Reading a minibinder interface, mutation by mutation

An arginine, the first of an adjacent pair, projects from a helix beside an exposed strand in the target, an ImmA/IrrE family metallo-endopeptidase from Actinomycetes. A 71-residue minibinder pairs its third strand with that strand and lays its first helix against the target's helical surface. All structures and binding outcomes here are computed estimates, and none has been measured.

The target sequence: MAAKIVDGVIFICASLTQAARRSALGHELEHIDRGSEHDIPDSWFRRKEEQAVDIIAARKLIELDDLVEALTWTRGLPDRECAWELWTDVHTLTVRIAHLTPDERRYLSNELERRQL

The starting binder: MKLVRFKFKDGDEVRILITDEAYFAAVPASKVSEVPSLLLDFVEKDYEEALKAVESKVKEKDIEIVPEEVD

Backbone model:
Amino acid sequence: MAAKIVDGVIFICASLTQAARRSALGHELEHIDRGSEHDIPDSWFRRKEEQAVDIIAARKLIELDDLVEALTWTRGLPDRECAWELWTDVHTLTVRIAHLTPDERRYLSNELERRQL
Amino acid sequence: MKLVRFKFKDGDEVRILITDEAYFAAVPASKVSEVPSLLLDFVEKDYEEALKAVESKVKEKDIEIVPEEVD
């Protein structure tokens, strides 16, 4: 188990990479913020809560302007190097991009175009 | 082991215990919005770098930081 919450205490395995530890902490903090640190018995509701936590945590972990800068560095490729530049894992980066609002997506597209990407 | 306590003016306290095997963080729900940048420094950086990175943040927010070496 890479990370979990037990009796109100967040546990994060030290063997994770720095980026994975950052992503894991952000995810578990969001569970506390949402009041969902305890097991949800139903698998469908549990999966929906994990999805919501993923989306919100990714937004908090990756600021939009930082995403623009990281994608500029990788020439528009949202790859492992892009995730490393953002100090997150690829999953968090993927979630952030997949859930850009229309305004955020327009801003990102305009900035990348301005930088000839 | 290293224990870092963040003491807020309202009496609440956030704690992170750093061991060779794991990080353990106790965060009151009332502080989850205020602590991410503080705790993230300790899980992403070497301990001494993390201490330096949080100095200005805790001063800005008037949070007392109490680092401790623990057996």
């Amino acid at each position: 188990m890479a990370a979990k919450i037990v009796d109100g205490v967040i546990f994060i395995c030290a063997s994770l990479t720095q980026a994975a530890r950052r992503s894991a902490l952000g995810h578990e903090l969001e569970h506390i913020d949402r009041g969902s640190e305890h097991d949800i018995p139903d698998s469908w509701f549990r999966r929906k809560e994990e999805q919501a936590v993923d989306i919100i945590a990714a937004r908090k972990l990756i600021e939009l302007d930082d995403l623009v800068e990281a994608l500029t560095w990788t020439r528009g490729l949202p790859d492992r190097e892009c995730a490393w530049e953002l100090w997150t894992d690829v999953h968090t980066l993927t979630v952030r991009i997949a859930h850009l609002t229309p305004d955020e997506r327009r801003y990102l597209s305009n900035e990348l175009e301005r930088r000839q990407l | 082991m290293k224990l870092v306590r963040f003491k807020f003016k309202d009496g609440d306290e956030v704690r992170i215990l750093i061991t060779d095997e794991a990080y353990f963080a106790a965060v009151p729900a009332s502080k989850v919005s205020e602590v991410p940048s503080l705790l993230l420094d300790f899980v992403e950086k070497d301990y001494e770098e993390a201490l330096k990175a949080v100095e200005s943040k805790v001063k800005e927010k008037d949070i007392e930081i109490v680092p401790e070496e623990v057996d």

Mutations always refer to the binder. Each design is made from and compared with the working design, meaning the best so far, which is initially the starting binder.

Binder Y23, in the third strand, pairs its backbone with target I12, rests against target I12, A14 and R21, and hydrogen-bonds to that arginine. What is the expected affinity change for Y23L? A large decrease. The model finds no reliable placement for this binder. Leucine is still hydrophobic, but it probably cannot cover the surface that the broad tyrosine ring does.

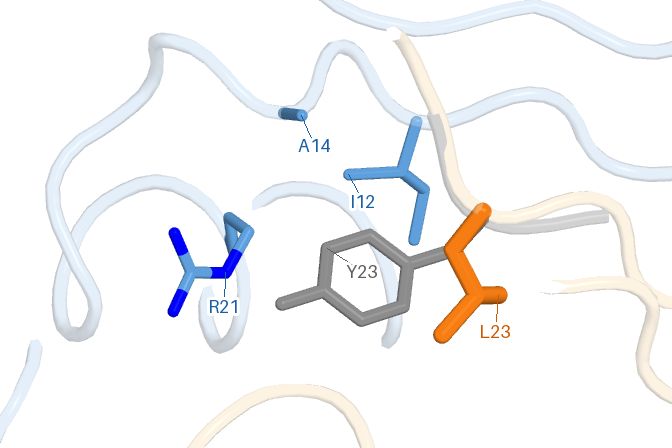
Y23L is shown beside target I12, A14 and R21, with the old side chain gray, the new one orange and target residues blue. The close-ups each come from a single predicted structure, whose polar contacts are dashed; the text goes by what most predictions agree on, which may be fewer bonds.

Binder F24 lies against target V9 and F11, while A29, in the binder's helix, grazes target I32. Does F24L+A29V reduce predicted binding? Yes, sharply. No convincing complex emerges. Leucine may fit the strand poorly, or the branched valine may disturb the helix, but the two effects cannot be separated.

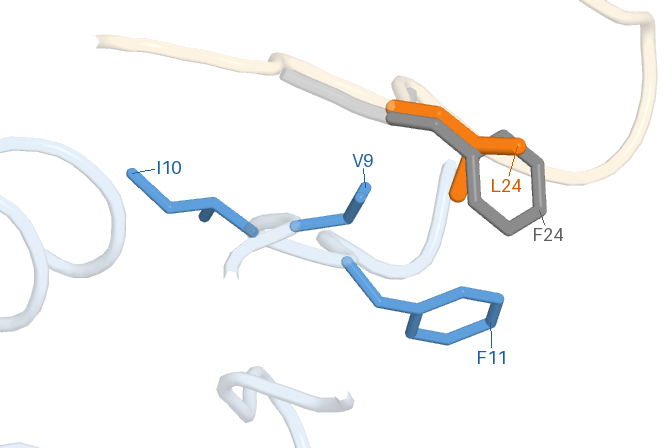
F24L is shown with target V9, I10 and F11.

Binder A26, in the strand, sits lightly by target G8, and the helical L39 brushes target L25 and L29. Is A26E+L39P a predicted gain or loss for binding? Seemingly a heavy loss. The binder's position becomes uncertain. Proline inside a helix is a natural suspect because it lacks the backbone amide hydrogen, although the added charge could also contribute.

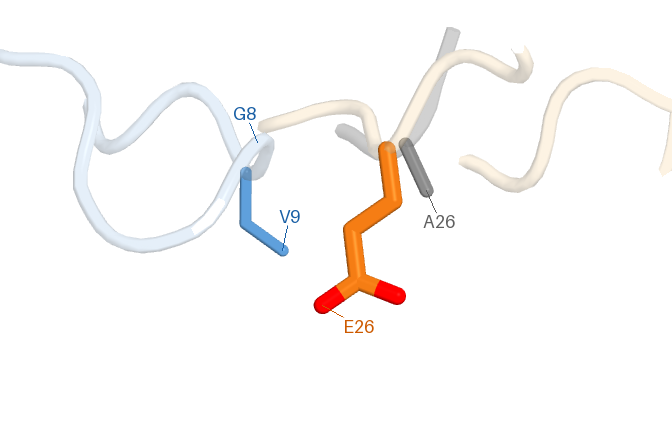
A26E is laid onto the earlier design's pose, near target G8 and V9.

A helical turn beyond the lightly engaged L39, binder V43 contacts target R21 and L25 and makes a backbone hydrogen bond to the arginine. Would L39F+V43Y be expected to bind better or worse than the working design? Far worse. The prediction offers no dependable arrangement of the chains. Two aromatic rings on the same helix face may be more than this space can hold.

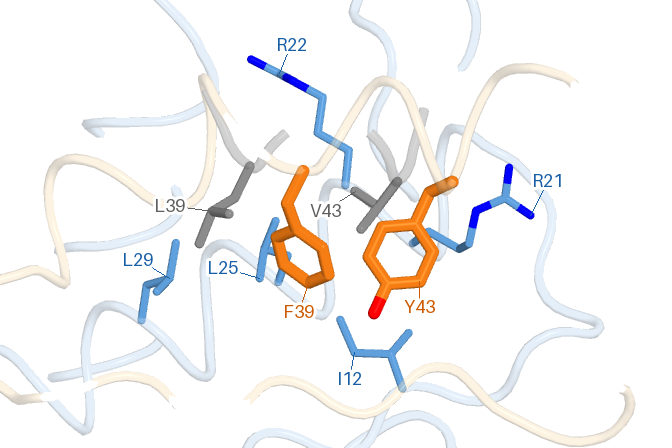
L39F+V43Y is shown among target I12, R21, R22, L25 and L29.

Binder A22, in the strand, touches target F11. The helical E44 lies against target R22, forms a salt bridge with it, and has a backbone hydrogen bond to target Q18. What affinity change is expected for A22F+E44F? A large decrease. There is no trustworthy complex to inspect. Crowding at position 22 and loss of the salt bridge are both candidates on this evidence alone.

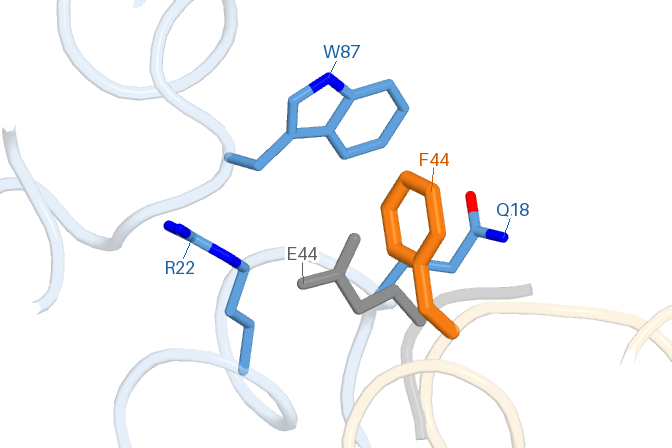
E44F is shown with target Q18, R22 and W87.

Binder A25 pairs its backbone with target I10, and E44 has its salt bridge to target R22. Does A25I+E44F reduce predicted binding? No, it increases it, and this becomes the working design. Binder I25 keeps the strand pairing, while F44 keeps the backbone bond and spreads over target Q18, R22 and W87. Burying the ring plausibly offsets the lost salt bridge, though isoleucine may share the credit. Binder Y23 also gives up its hydrogen bond to target R21, and binder V27 and P36 ease away from target L29. Since E44F is tolerated here, suspicion for the previous design shifts to A22F.

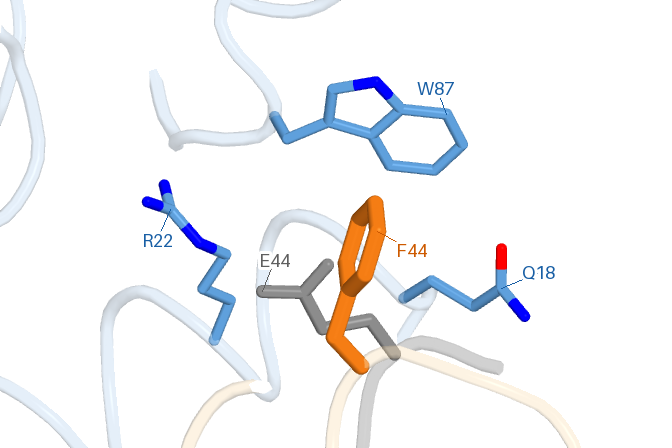
E44F appears beside target Q18, R22 and W87.

Binder A22 still touches target F11, and Y23 pairs with target I12 while leaning on target R21. Is A22E+Y23V a gain or a loss for modelled binding? Seemingly a large loss. The binder cannot be placed with confidence. This agrees with Y23L in suggesting that a smaller aliphatic group cannot replace the ring, but the glutamate could equally be responsible.

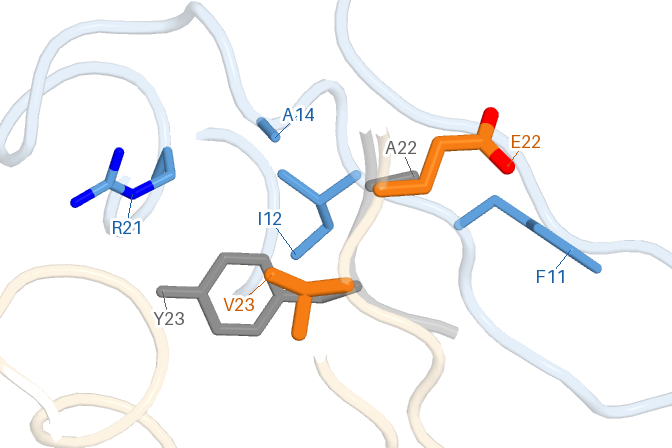
A22E+Y23V is shown with target F11, I12, A14 and R21.

In the binder's helix, L40 nestles against target R22, L25 and L61, and V43 against target R21 and L25. Would L40T+V43D be predicted to bind better or worse than the working design? Much worse. The binder shifts, leaving both new residues only skimming target Q18. Binder V32 and L39 find new partners, but F24 loses target V9 and F44 loses its packing with target Q18. Short polar side chains are probably poor covers for the hydrophobic patch around target L25, even with arginines nearby.

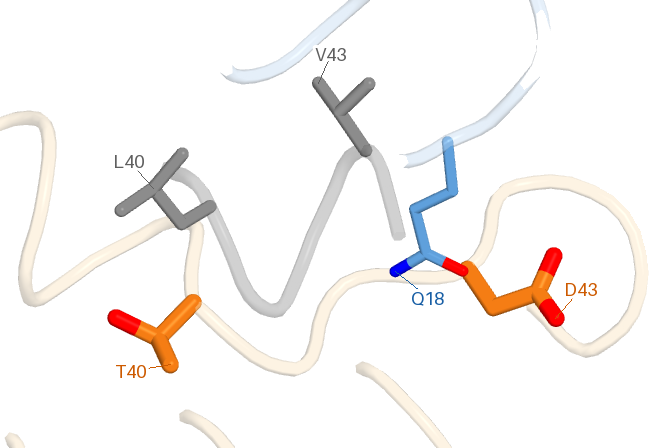
L40T+V43D is shown near target Q18, with the old binder laid onto the new pose.

Binder I25 pairs with target I10, and L40 meets target R22, L25 and L61. What is the expected affinity change for I25R+L40D? A steep decrease. No credible bound arrangement is found. Both mutations bring charge toward a largely nonpolar surface, where shedding water is likely to be costly, and either could account for the result.

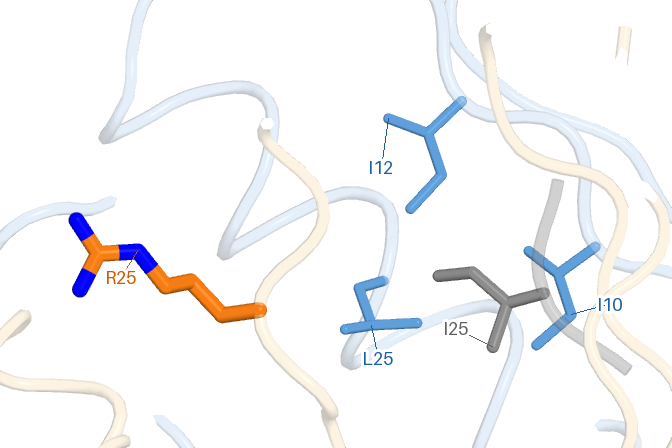
I25R is laid onto the earlier design's pose, with target I10, I12 and L25.

Near one end of the binder's helix, V32 contacts target I32 and D33; near the other, V43 contacts target R21 and L25. Does V32L+V43I reduce computed binding? No, it increases it, and both mutations are carried forward. Binder L32 holds only target I32, whereas I43 keeps the valine's contacts and adds target R22. Binder F44 gains target A19, although L39 loses target L29. An extra carbon on each side chain may fill space without changing the chemistry, but neither mutation can be credited alone.

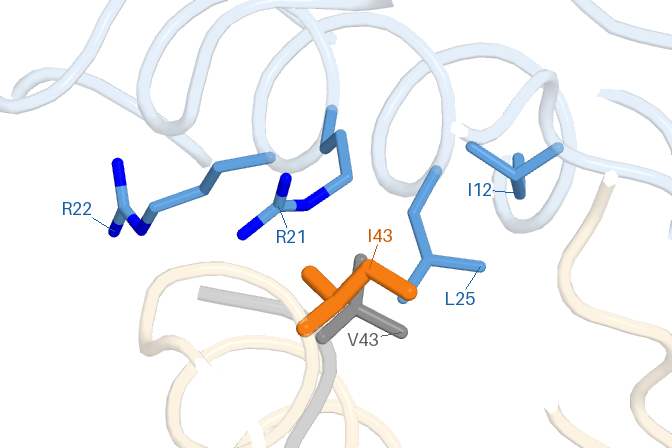
V43I is shown among target I12, R21, R22 and L25.

Binder L38, in the helix, has no consistent contact with the target, and K45, in the following loop, only brushes target Q18 and R21. Is L38F+K45N a predicted gain or loss? Seemingly a large loss. Neither new residue engages the target steadily, and binder F44 loses its backbone hydrogen bond to target Q18. The contacts do little to explain so large a change; an effect on the binder's own shape is possible.

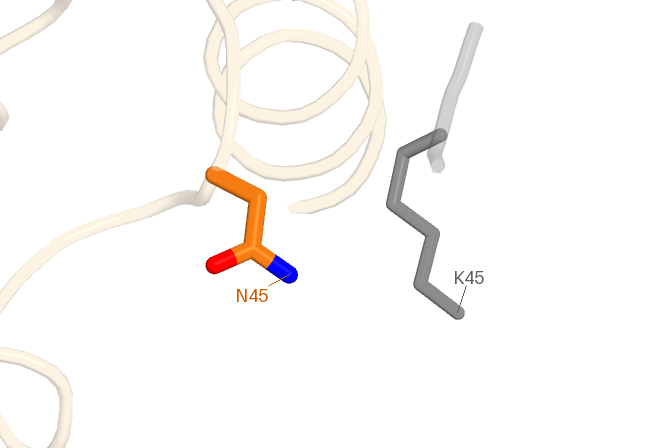
K45N is shown with the old binder laid onto the new pose and no target residue close enough to draw.

The methyl group of binder A22 sits against target F11. Would A22E alone be expected to bind better or worse than the working design? Far worse. The glutamate makes only glancing contact with target F11, I12 and A14, and binder I43 loses target R22. This mutation could therefore explain the earlier A22E+Y23V result by itself. Taken with the A22F design, it suggests that this position suits a small side chain.

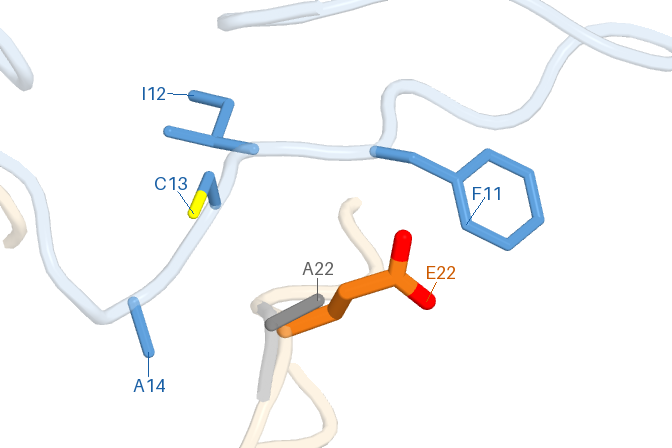
A22E is shown beside target F11, I12, C13 and A14.

Binder I25 pairs its backbone with target I10 and now also touches target L25. What is the expected affinity change for I25P? A large decrease. The model no longer settles on a clear complex. Proline cannot donate a backbone hydrogen bond and fits poorly within a strand, so it probably disrupts the pairing that both alanine and isoleucine allow.

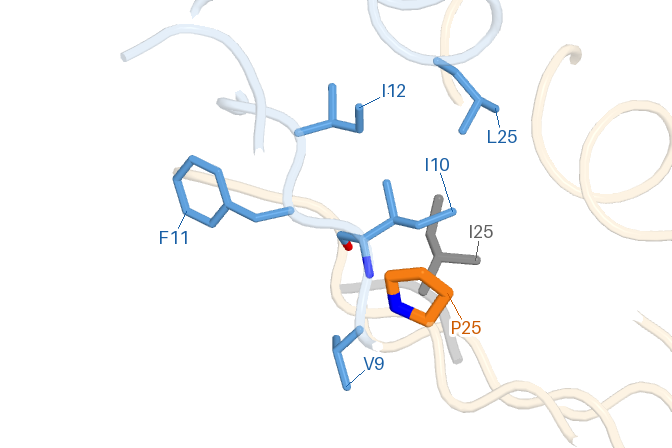
I25P is laid onto the earlier design's pose, with target V9, I10, F11, I12 and L25.

Binder I43 fits among target R21, R22 and L25. Does I43Q reduce predicted binding? Yes, greatly. The docking becomes too uncertain to interpret. Arginine has a nonpolar stem beneath its charged tip, and these stems, together with the leucine, probably form a pocket better suited to valine or isoleucine than to a polar amide.

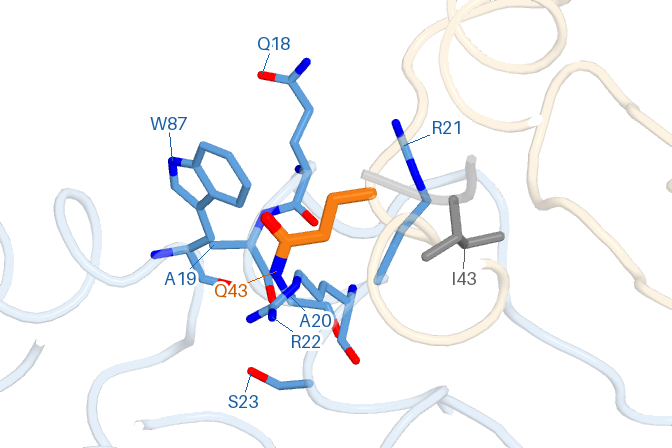
I43Q is laid onto the earlier design's pose, near target residues including Q18, R21, R22 and W87.

Binder P36, in the helix, makes only faint contact with target L29. Is P36R a gain or a loss for predicted binding? Seemingly a gain, and it joins the working design. The arginine lies against target K60, a pairing of like charges that hardly explains the improvement. Elsewhere, binder L32 gains target L29 and D33, and I43 gains target I12, while binder D46 loses a salt bridge to target R21. Replacing proline may let the helix seat more closely, so the benefit need not come from the charge.

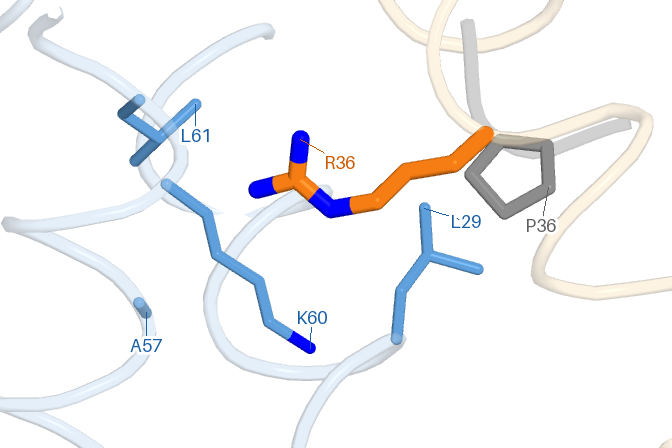
P36R is shown with target L29, A57, K60 and L61.

Binder I43 now contacts target I12, R21, R22 and L25, and F44 covers target Q18, A19, R22, W84 and W87. Would I43K+F44M be expected to bind better or worse than the working design? Much worse. The lysine scarcely reaches target Q18 and R21, and the methionine rests only against target R21. Binder L40 picks up target L29, and K45 hydrogen-bonds to the backbone of target L16, but these apparently cannot replace the hydrophobic cluster at the helix end.

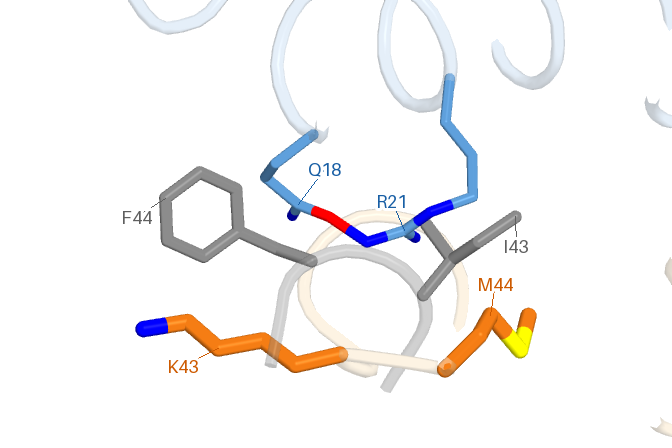
I43K+F44M is shown near target Q18 and R21, with the old binder laid onto the new pose.

Binder F24 lies over target V9 and F11, and the loop residue K45 skims target Q18, R21 and W87. What is the expected affinity change for F24I+K45I? None to speak of, so the working design stays. Binder I24 retains target F11, and I45 remains peripheral. Binder A22 and Y23 lose their packing with target F11 and I12, respectively. Neither the ring at 24 nor the lysine at 45 seems essential, a caution against blaming their removal for the earlier paired results.

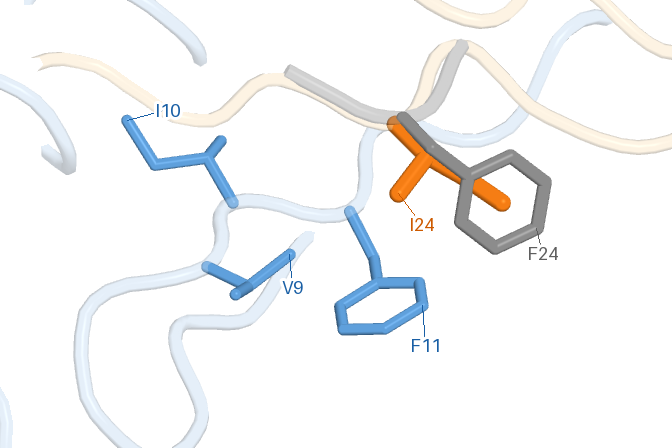
F24I is shown with target V9, I10 and F11.

Binder L40 contacts target R22, L25 and L61, while F44 spans target Q18, A19, R22, W84 and W87. Does L40Q+F44S reduce predicted binding? Yes, it reduces it, and neither mutation is kept. The glutamine touches target L25 and hydrogen-bonds to the backbone of target R22. The serine retains target R22 and W87, with a backbone hydrogen bond to the latter. New polar links, including a salt bridge from binder R36 to target D33, may partly offset the reduced hydrophobic contact here and at binder Y23 and I25.

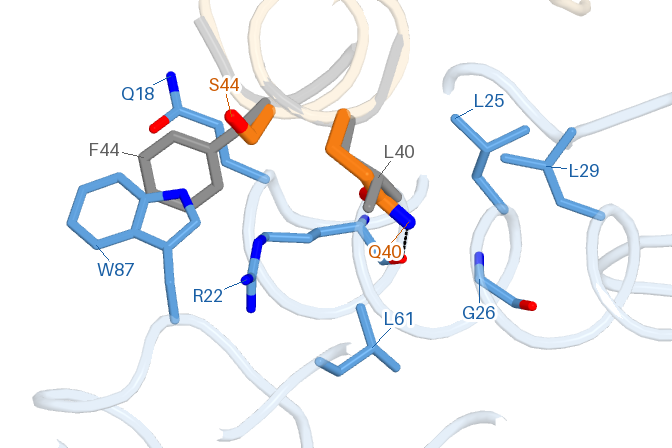
L40Q+F44S is shown among target residues including Q18, R22, L25, L61 and W87.

The best design overall carries A25I+V32L+P36R+V43I+E44F. It has a confidently modelled interface and is predicted to bind far better than the starting binder.

Its sequence: MKLVRFKFKDGDEVRILITDEAYFIAVPASKLSEVRSLLLDFIFKDYEEALKAVESKVKEKDIEIVPEEVD

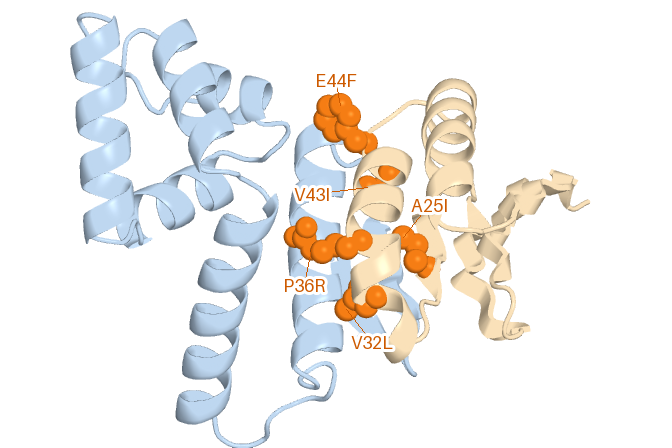
The whole final complex is shown with the target pale blue, the binder pale orange and the side chains that differ from the start as orange spheres.

The predictions favor a binder that joins strand pairing to a closely fitted hydrophobic helix face. Along the strand, the backbones of binder E21, Y23 and I25 pair with target A14, I12 and I10. The preferred side chains are a small alanine at 22, the tyrosine ring at 23 beside target R21, and hydrophobic groups at 24 and 25, with phenylalanine or isoleucine acceptable at 24.

Along the binder's helix, they favor leucine at 40 and isoleucine at 43 over target L25, phenylalanine at 44 against target R22, W84 and W87, leucine at 32 by target L29 and I32, and arginine over proline at 36. They disfavor proline at 25, glutamate at 22 and polar groups at 43. Less certainly, because the evidence comes from paired mutations, they also argue against charge or polarity at 40, proline at 39, and aromatic bulk at 22, 39 or 43.